# Fitting a nanobody to a helix and its neighboring loops

How does a binder grip a surface where positive and negative charges lie beside aromatic and oily side chains? Covering the oily groups can pay, but a polar group that loses its water needs a new partner. This is the problem posed by a DUF835 domain-containing protein from Methanomassiliicoccales.

The target sequence is: MPGLTKIETRNEVSLEIGFGNGVPLIDRGRVYLVREKRMDKTIRLLQDFDYSGAATMCVSRTHPDLLRERLPGSEIEAIWLSERSGDNNISPDQLHKILHRIDHFLMRNKNSVVMLDGIEYLTLFNEFQKVQMFVEEVNDMIMTSGSILLMPVDPDALDTRSIARLSRYTEVI

The starting nanobody is: DVQLVESGGGLVQPGGSLRLSCAASESIVGDYPMAWYRQGPGEQRELVAVILWTGGISYADSVKGRFTISRDNAKNMVYLLMSNLRPEDTAVYYCNRGKKGPWGQGTQVTVSS

Folding the sequences together gives this model.
């Protein structure tokens, strides 16, 4: 059911994320596949949600320093999908570790938003069916936590069948 | 770096109106949250109004119903229309992208009989 999306985590300003005359584009408990090449829409949505006070986690193949440059003034929990060692680095072949970190974040943060960039990168290290199951598990967590997941995906980076399979459980924007 | 320049402030009687303008040096007004803040004498800066990238608008309770934020993406401008002004609206008004500085000089609004 459509409604206004409202995320409040810091008690600064209570904002509702909606477009036009109150018809929401982004609902809580939903996973959105954002079709784009360079995360421009996703970053802009994250900025709106951060302004609304949402706790934010980013899992990405983009280095956290670069993400923070694009989200100035935002406090984000960032996981770098990388084979390099580091406290907040997770190898793209370790889907269970990624899942655990997302679950831990969602349990601690009501009305939160998660960005998961790099689904195509994950498919380089895992069979697609495993990546699909991983996304379905995250979807379950998002639905039960009332949070929002944004997945920027370049539609040219995955074949049509793969996009269709991911789209079964996501809203495409 | 983006520069934001506020204008349109002045001296006005209680009950009067003013329209503040914010000119951005780059084409960013339609792509980011844009906000007006104000700071009265001896007070901390407070959020007055915000317009989100998605178009959502919110106001501080103290100005709701009297102030209107808007933007013109073609002119790269953000506006704050202030109506039914009160002495407690006296402050320096600033616009900003998101929550982060740097802050400009702002524009002074003084509501006095």
């Amino acid at each position: 059911m459509p409604g206004l999306t409202k995320i409040e985590t810091r008690n600064e300003v209570s904002l509702e994320i909606g477009f036009g005359n109150g018809v929401p584009l982004i609902d809580r408990g939903r996973v959105y596949l954002v079709r784009e090449k360079r995360m421009d829409k996703t970053i802009r949505l994250l900025q709106d949600f951060d302004y609304s006070g949402a706790a934010t986690m980013c899992v990405s193949r983009t280095h956290p320093d670069l993400l923070r440059e694009r989200l100035p003034g935002s406090e984000i929990e960032a996981i770098w999908l990388s084979e390099r060692s580091g406290d907040n680095n997770i190898s793209p072949d370790q889907l269970h570790k990624i899942l655990h970190r997302i679950d831990h974040f969602l349990m601690r943060n009501k009305n939160s938003v998660v960005m998961l960039d790099g689904i195509e990168y994950l498919t380089l290290f895992n069979e697609f069916q495993k990546v699909q199951m991983f996304v379905e598990e995250v979807n379950d967590m998002i639905m039960t936590s009332g949070s929002i997941l944004l997945m920027p995906v370049d539609p040219d980076a995955l074949d049509t069948r793969s996009i269709a399979r991911l789209s079964r459980y996501t809203e495409v924007i | 770096d983006v520069q934001l320049v506020e204008s349109g402030g002045g001296l006005v009687q209680p009950g009067g109106s003013l329209r503040l303008s914010c000119a951005a040096s780059e084409s960013i007004v339609g792509d980011y949250p844009m906000a007006w803040y104000r700071q009265g004498p001896g007070e901390q800066r407070e959020l007055v109004a915000v317009i989100l990238w998605t178009g959502g608008i919110s106001y501080a309770d103290s100005v709701k119903g009297r102030f209107t934020i808007s933007r013109d993406n073609a002119k790269n401008m953000v506006y704050l229309l202030m109506s039914n002004l009160r002495p407690e609206d006296t402050a320096v008004y600033y616009c900003n992208r998101g929550k982060k500085g740097p802050w400009g000089q702002g524009t002074q609004v003084t509501v006095s009989s």

All structures here are computed, and every verdict on binding is a prediction drawn from a modeled interface rather than a measurement. Residues are numbered sequentially along each chain, without an antibody numbering scheme. Each mutant is made from the running best, initially the starting nanobody, and compared with it.

## The three CDRs and the target helix

In CDR1, the binder's Pro33 rests against Gln47 and Tyr51 of a target helix. Is the P33I mutant predicted to bind more or less avidly? Far less avidly. It has no reliable pose, perhaps because isoleucine cannot reproduce proline's compact shape and backbone constraint.

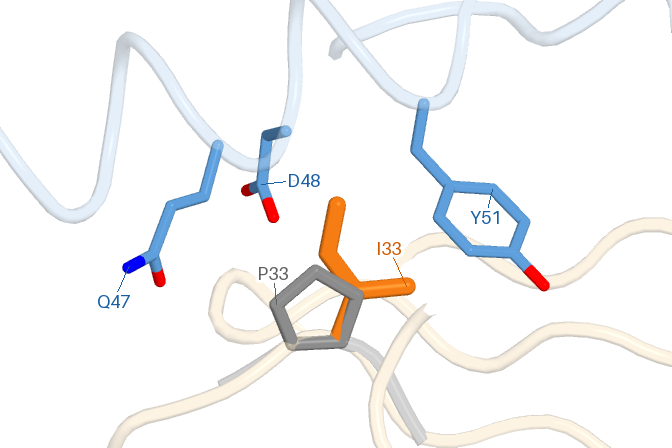
P33I laid onto the earlier pose near Gln47, Asp48 and Tyr51, with the old side chain gray, the new one orange and target residues blue. Dashes in these pictures mark polar contacts in a single prediction; the discussion ignores those that don't recur across predictions.

The binder's Asp31 forms a salt bridge with the target's Arg44, while Ser58 in CDR2 grazes the target's Leu15. If the binder carried D31K/S58E, would predicted binding get stronger? No, it would weaken sharply. The model finds no convincing placement. Lysine facing arginine plausibly turns attraction into repulsion, though S58E may share the blame.

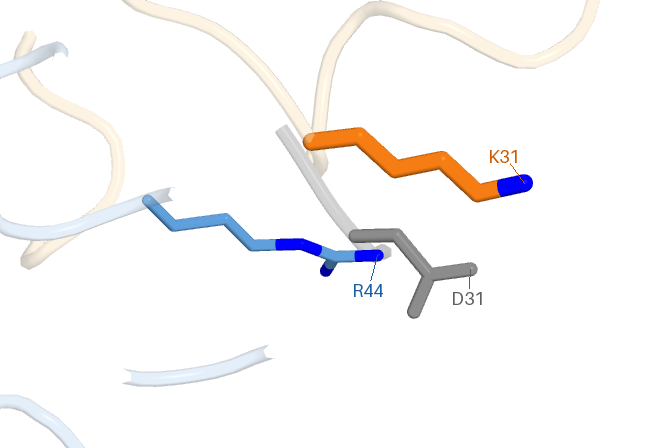
D31K with the target's Arg44.

Gly98 in CDR3 only brushes the target's Tyr51. Does G98F strengthen modeled binding? No, it gets much weaker. The pose becomes uncertain, leaving no contacts to explain why.

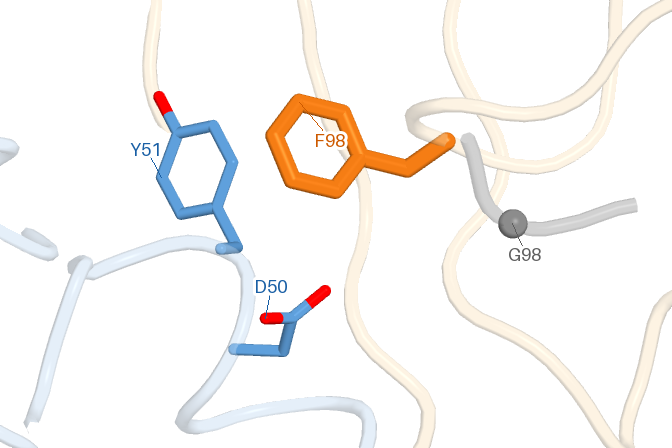
G98F with the target's Asp50 and Tyr51.

The binder's Tyr32 lies against the target's Gln47, and its Lys99 meets the target's Tyr51 and hydrogen-bonds to the Asp50 backbone. Would Y32R/K99G be expected to bind any differently? Yes, more weakly. No dependable pose emerges. Both edits replace side chains that made contacts, so either could be responsible.

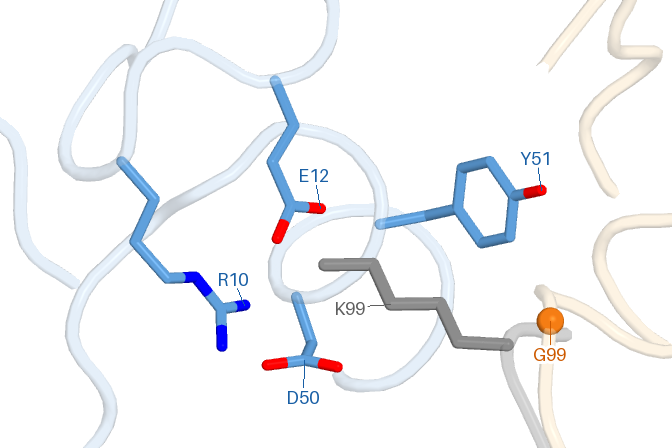
K99G laid onto the earlier pose near the target's Arg10, Glu12, Asp50 and Tyr51.

Leu52 in CDR2 sits against the target's Asp48. Should we expect L52I to bind more or less avidly? Less avidly. The model cannot place this mutant with confidence. Isoleucine is just as oily, but branching next to the backbone may fit poorly here.

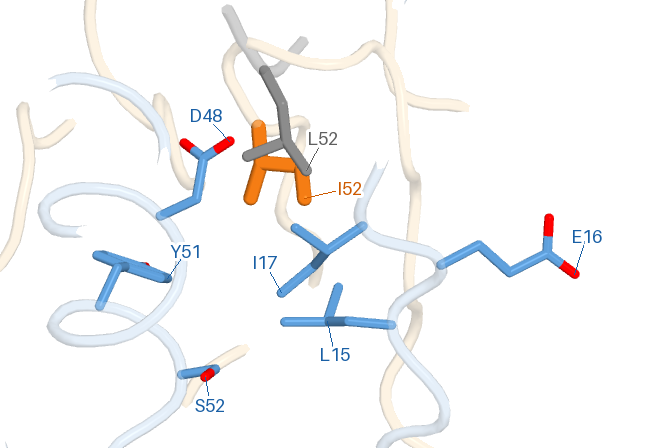
L52I with the target's Leu15, Ile17, Asp48 and Tyr51.

## CDR2 and CDR3 along the helix

The binder's Ser58 and Gly98 still only skim the target's Leu15 and Tyr51, respectively. With S58T/G98Q, would computed binding get stronger? No, it would stay about the same, and the starting design is kept. In a shifted pose, Thr58 has no lasting partner and Gln98 meets the target's Pro72. The binder's Trp53 gains the target's Phe19 while its Tyr32 leaves Gln47, so gains and losses may cancel.

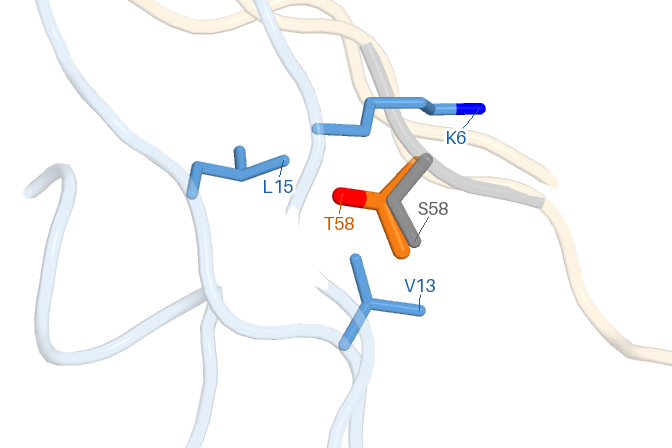
S58T, with the old binder laid onto the new pose, near the target's Lys6, Val13 and Leu15.

Trp53 in CDR2 covers the target's Arg44 and Leu45 and makes a backbone hydrogen bond to Asp48, while the binder's Gly98 hardly reaches Tyr51. Does W53A/G98W strengthen predicted binding? Yes, and this mutant becomes the running best. Ala53 keeps the Arg44 contact and the backbone bond, and Trp98 lies against the target's Arg10 and Tyr51. The pose moves, bringing the binder's Thr54 against Arg44 and Asp48 but breaking its Tyr37 hydrogen bond to Tyr51. Less bulk at one position and more at the other may reseat the binder, although neither edit can be credited alone.

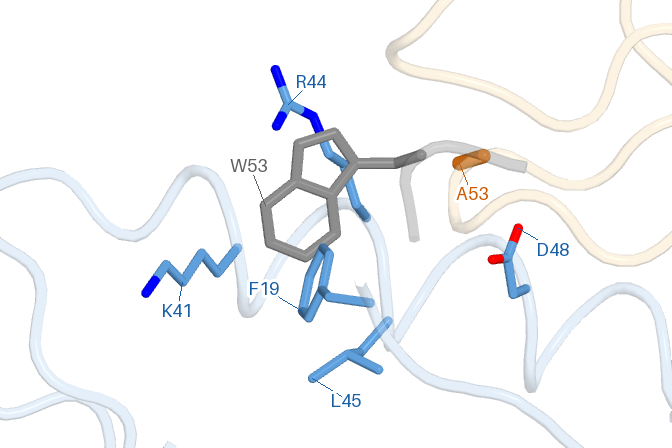
W53A with the target's Phe19, Arg44, Leu45 and Asp48.

The binder's Trp98 now spans the target's Arg10 and Tyr51. Would W98N change modeled binding? Yes, it would be much stronger, and the edit is carried forward. Asn98 hydrogen-bonds to the target's Gln47. As the pose shifts again, the binder's Tyr37 regains Tyr51, its Pro33 reaches Asp48 and its Leu47 meets Val13, though its Lys99 loses a salt bridge to Asp50. A short amide probably suits this polar spot and lets the surrounding surfaces settle together.

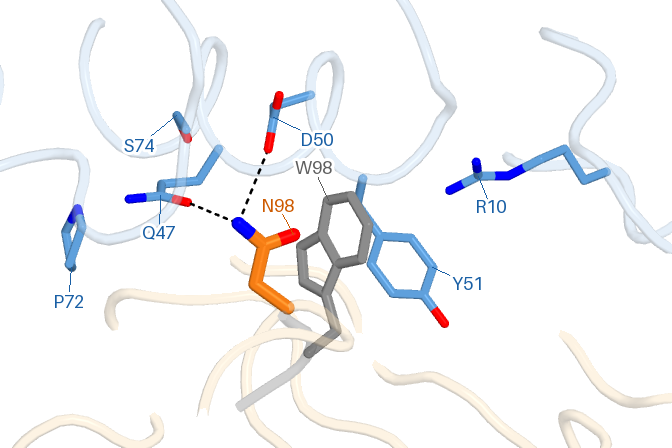
W98N with the target's Arg10, Gln47, Tyr51 and Pro72.

The binder's Asn98 thus has a polar partner in the target's Gln47. Is N98L predicted to bind more or less avidly? Less avidly. Leu98 makes only glancing contact with the target's Gln47, Tyr51, Pro72 and Gly73, and the binder's Lys100 loses its salt bridge to Asp50. Leucine is similar in size, so the missing hydrogen-bonding group is the likely cause.

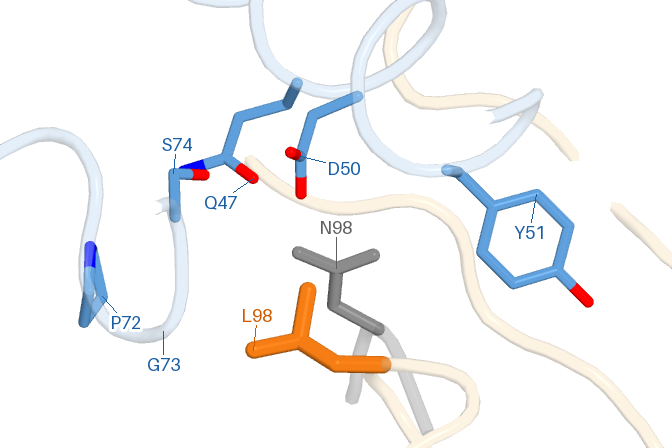
N98L with the target's Gln47, Tyr51, Pro72 and Gly73.

The binder's Ala53 touches the target's Arg44 and bonds through its backbone to Asp48, whereas Arg97 in CDR3 has no consistent partner. If the binder carried A53Y/R97V, would predicted binding get stronger? No, it would weaken. Tyr53 adds contact with the target's Leu45, and Val97 stays unengaged. The pose shifts, and the binder's Tyr32, Pro33 and Thr54 lose Pro72, Asp48 and Arg44, respectively. The ring may displace its neighbors, or R97V may alter CDR3's shape.

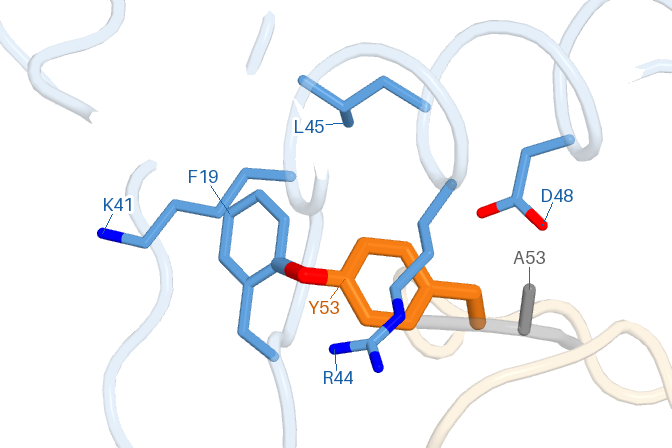
A53Y with the target's Arg44, Leu45 and Asp48.

## Where the helix meets the target's loops

The binder's Leu52 now bridges the target's Leu15, Ile17 and Asp48, and its Lys99 lies along Tyr51, bonding to that residue's backbone. Does L52V/K99Y strengthen computed binding? No, it gets far weaker. Val52 loses Ile17, and the binder's Thr54 loses Phe19. Tyr99 keeps against Tyr51 and hydrogen-bonds to the target's Arg10, but gives up the backbone bond. Like isoleucine, valine branches early and may fit badly, though K99Y could also contribute.

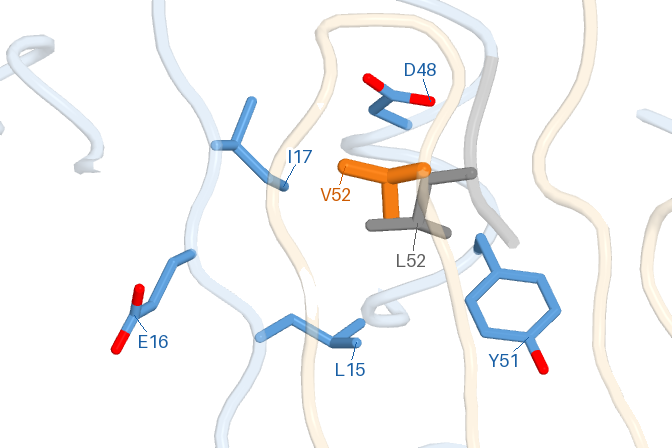
L52V with the target's Leu15, Ile17 and Asp48.

The binder's Asp31 pairs with the target's Arg44, and its Asn98 with Gln47. Would D31V/N98I be expected to bind any differently? Yes, more weakly. Val31 just grazes Gln47, Ile98 leans on the target's Tyr51, and the binder's Lys100 loses its bonds to Asp50 and Gly73. Hydrocarbon contact apparently cannot replace these polar links.

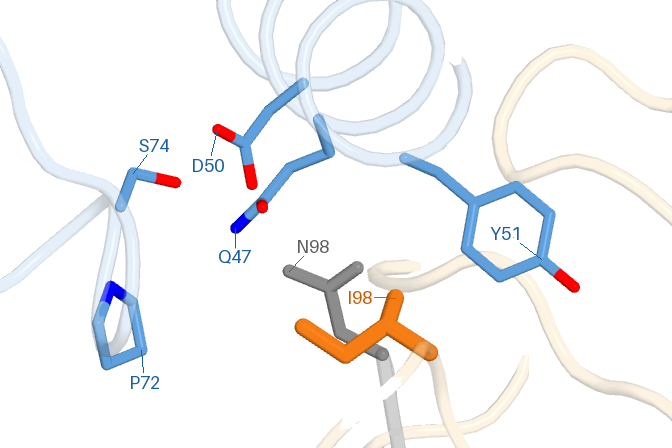
N98I with the target's Gln47, Asp50 and Tyr51.

The binder's Pro33 nestles among the target's Gln47, Asp48 and Tyr51, while Gly56 in CDR2 scarcely meets the target's Glu16. Is P33A/G56R predicted to bind more or less avidly? Less avidly. Arg56 gains a salt bridge to Glu16 and touches the target's Ile17, Gly18 and Leu25. However, Ala33 retains only Tyr51, and the binder's Asn98 lets go of Gln47. Losing proline's fit may outweigh the new contacts.

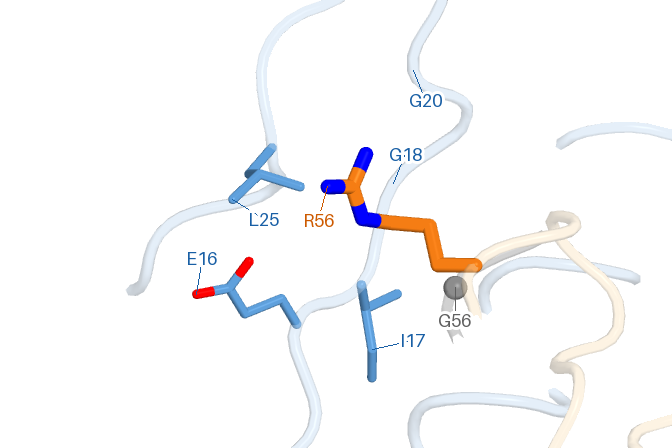
G56R with the target's Glu16, Ile17, Gly18 and Leu25.

Ile28 in CDR1 makes no regular contact, while Lys100 in CDR3 forms a salt bridge with the target's Asp50 and bonds to the Gly73 backbone. With I28T/K100Y, would modeled binding get stronger? Yes, and both edits are kept. Thr28 remains unengaged. Tyr100 hydrogen-bonds to both of lysine's partners and also lies against the target's Leu4, Lys6 and Ser74. In the framework, Tyr37 reaches the target's Thr9, and Glu43 and Arg45 bond to its Arg10, although the binder's Asn98 loses its bond to Gln47. Tyrosine plausibly helps by adding surface while remaining polar, but its effect is not isolated.

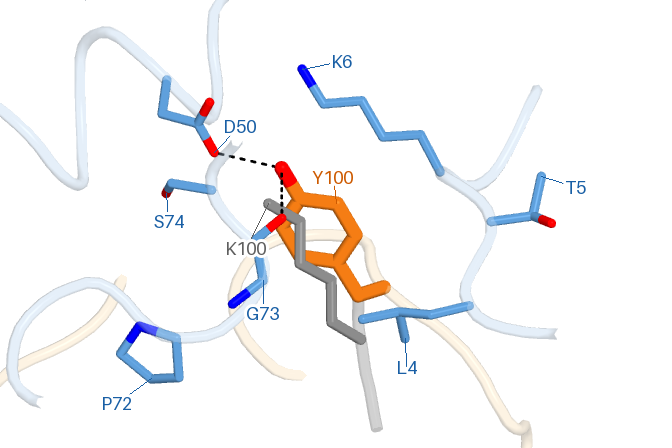
K100Y with the target's Leu4, Lys6, Asp50, Gly73 and Ser74.

The binder's Pro33 still contacts the target's Gln47, Asp48 and Tyr51. Does P33F strengthen predicted binding? No, it gets far weaker. No trustworthy pose remains. With isoleucine and alanine also appearing in weaker mutants, the preference seems to be for proline's particular geometry.

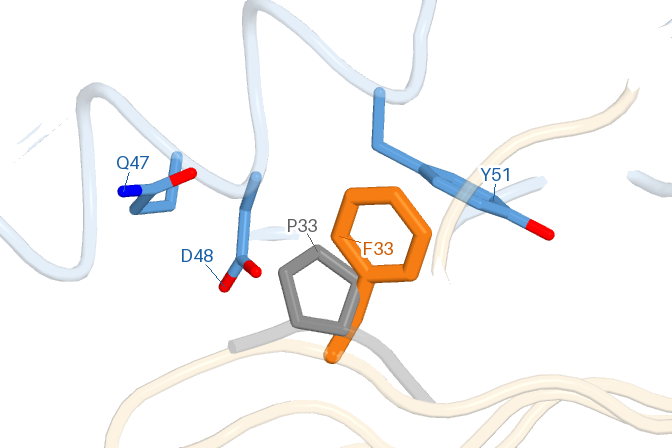
P33F laid onto the earlier pose near the target's Gln47, Asp48 and Tyr51.

## What the target wants

The best design carries I28T/W53A/G98N/K100Y and is predicted to bind far better than the start, with a confidently modeled interface.

Its sequence is: DVQLVESGGGLVQPGGSLRLSCAASESTVGDYPMAWYRQGPGEQRELVAVILATGGISYADSVKGRFTISRDNAKNMVYLLMSNLRPEDTAVYYCNRNKYGPWGQGTQVTVSS

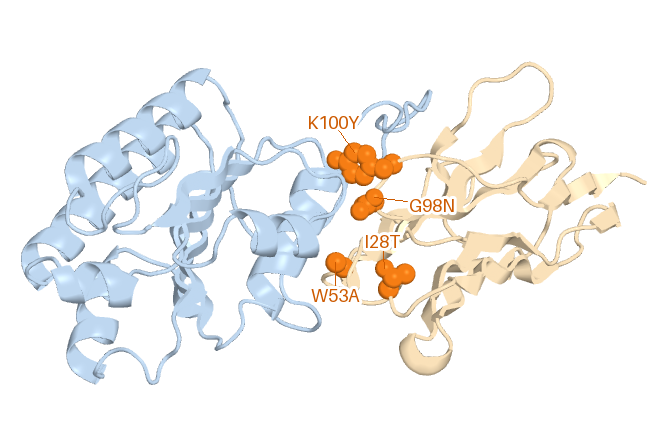
The final complex, with the target pale blue, the binder pale orange and side chains that differ from the start as orange spheres.

Along the target helix, the predictions favor a binder with acidic Asp31 facing Arg44, compact Pro33 against Gln47, Asp48 and Tyr51, and Leu52 reaching from Asp48 to Leu15 and Ile17. Small Ala53 and polar Thr54 supply hydrogen bonds to the target's Asp48, and the framework's Tyr37 bonds to Tyr51.

In CDR3, they favor a short amide at position 98, which finally bonds to the backbone of the target's Pro72, with Lys99 beside Tyr51 and a polar aromatic at 100 between Leu4, Lys6 and Asp50. Backbone bonds from CDR3 hold the target's Thr5 and Ile7, while the framework's Glu43 and Glu46 pair with its Arg10.

The predictions argue against replacing the binder's Pro33, early branching at 52 and oily substitutes for Asn98. Less firmly, since the edits came in pairs, they discourage removing the charge at 31, returning a ring to 53 or replacing Lys99. Above all, they favor judging a new contact by what its neighbors give up.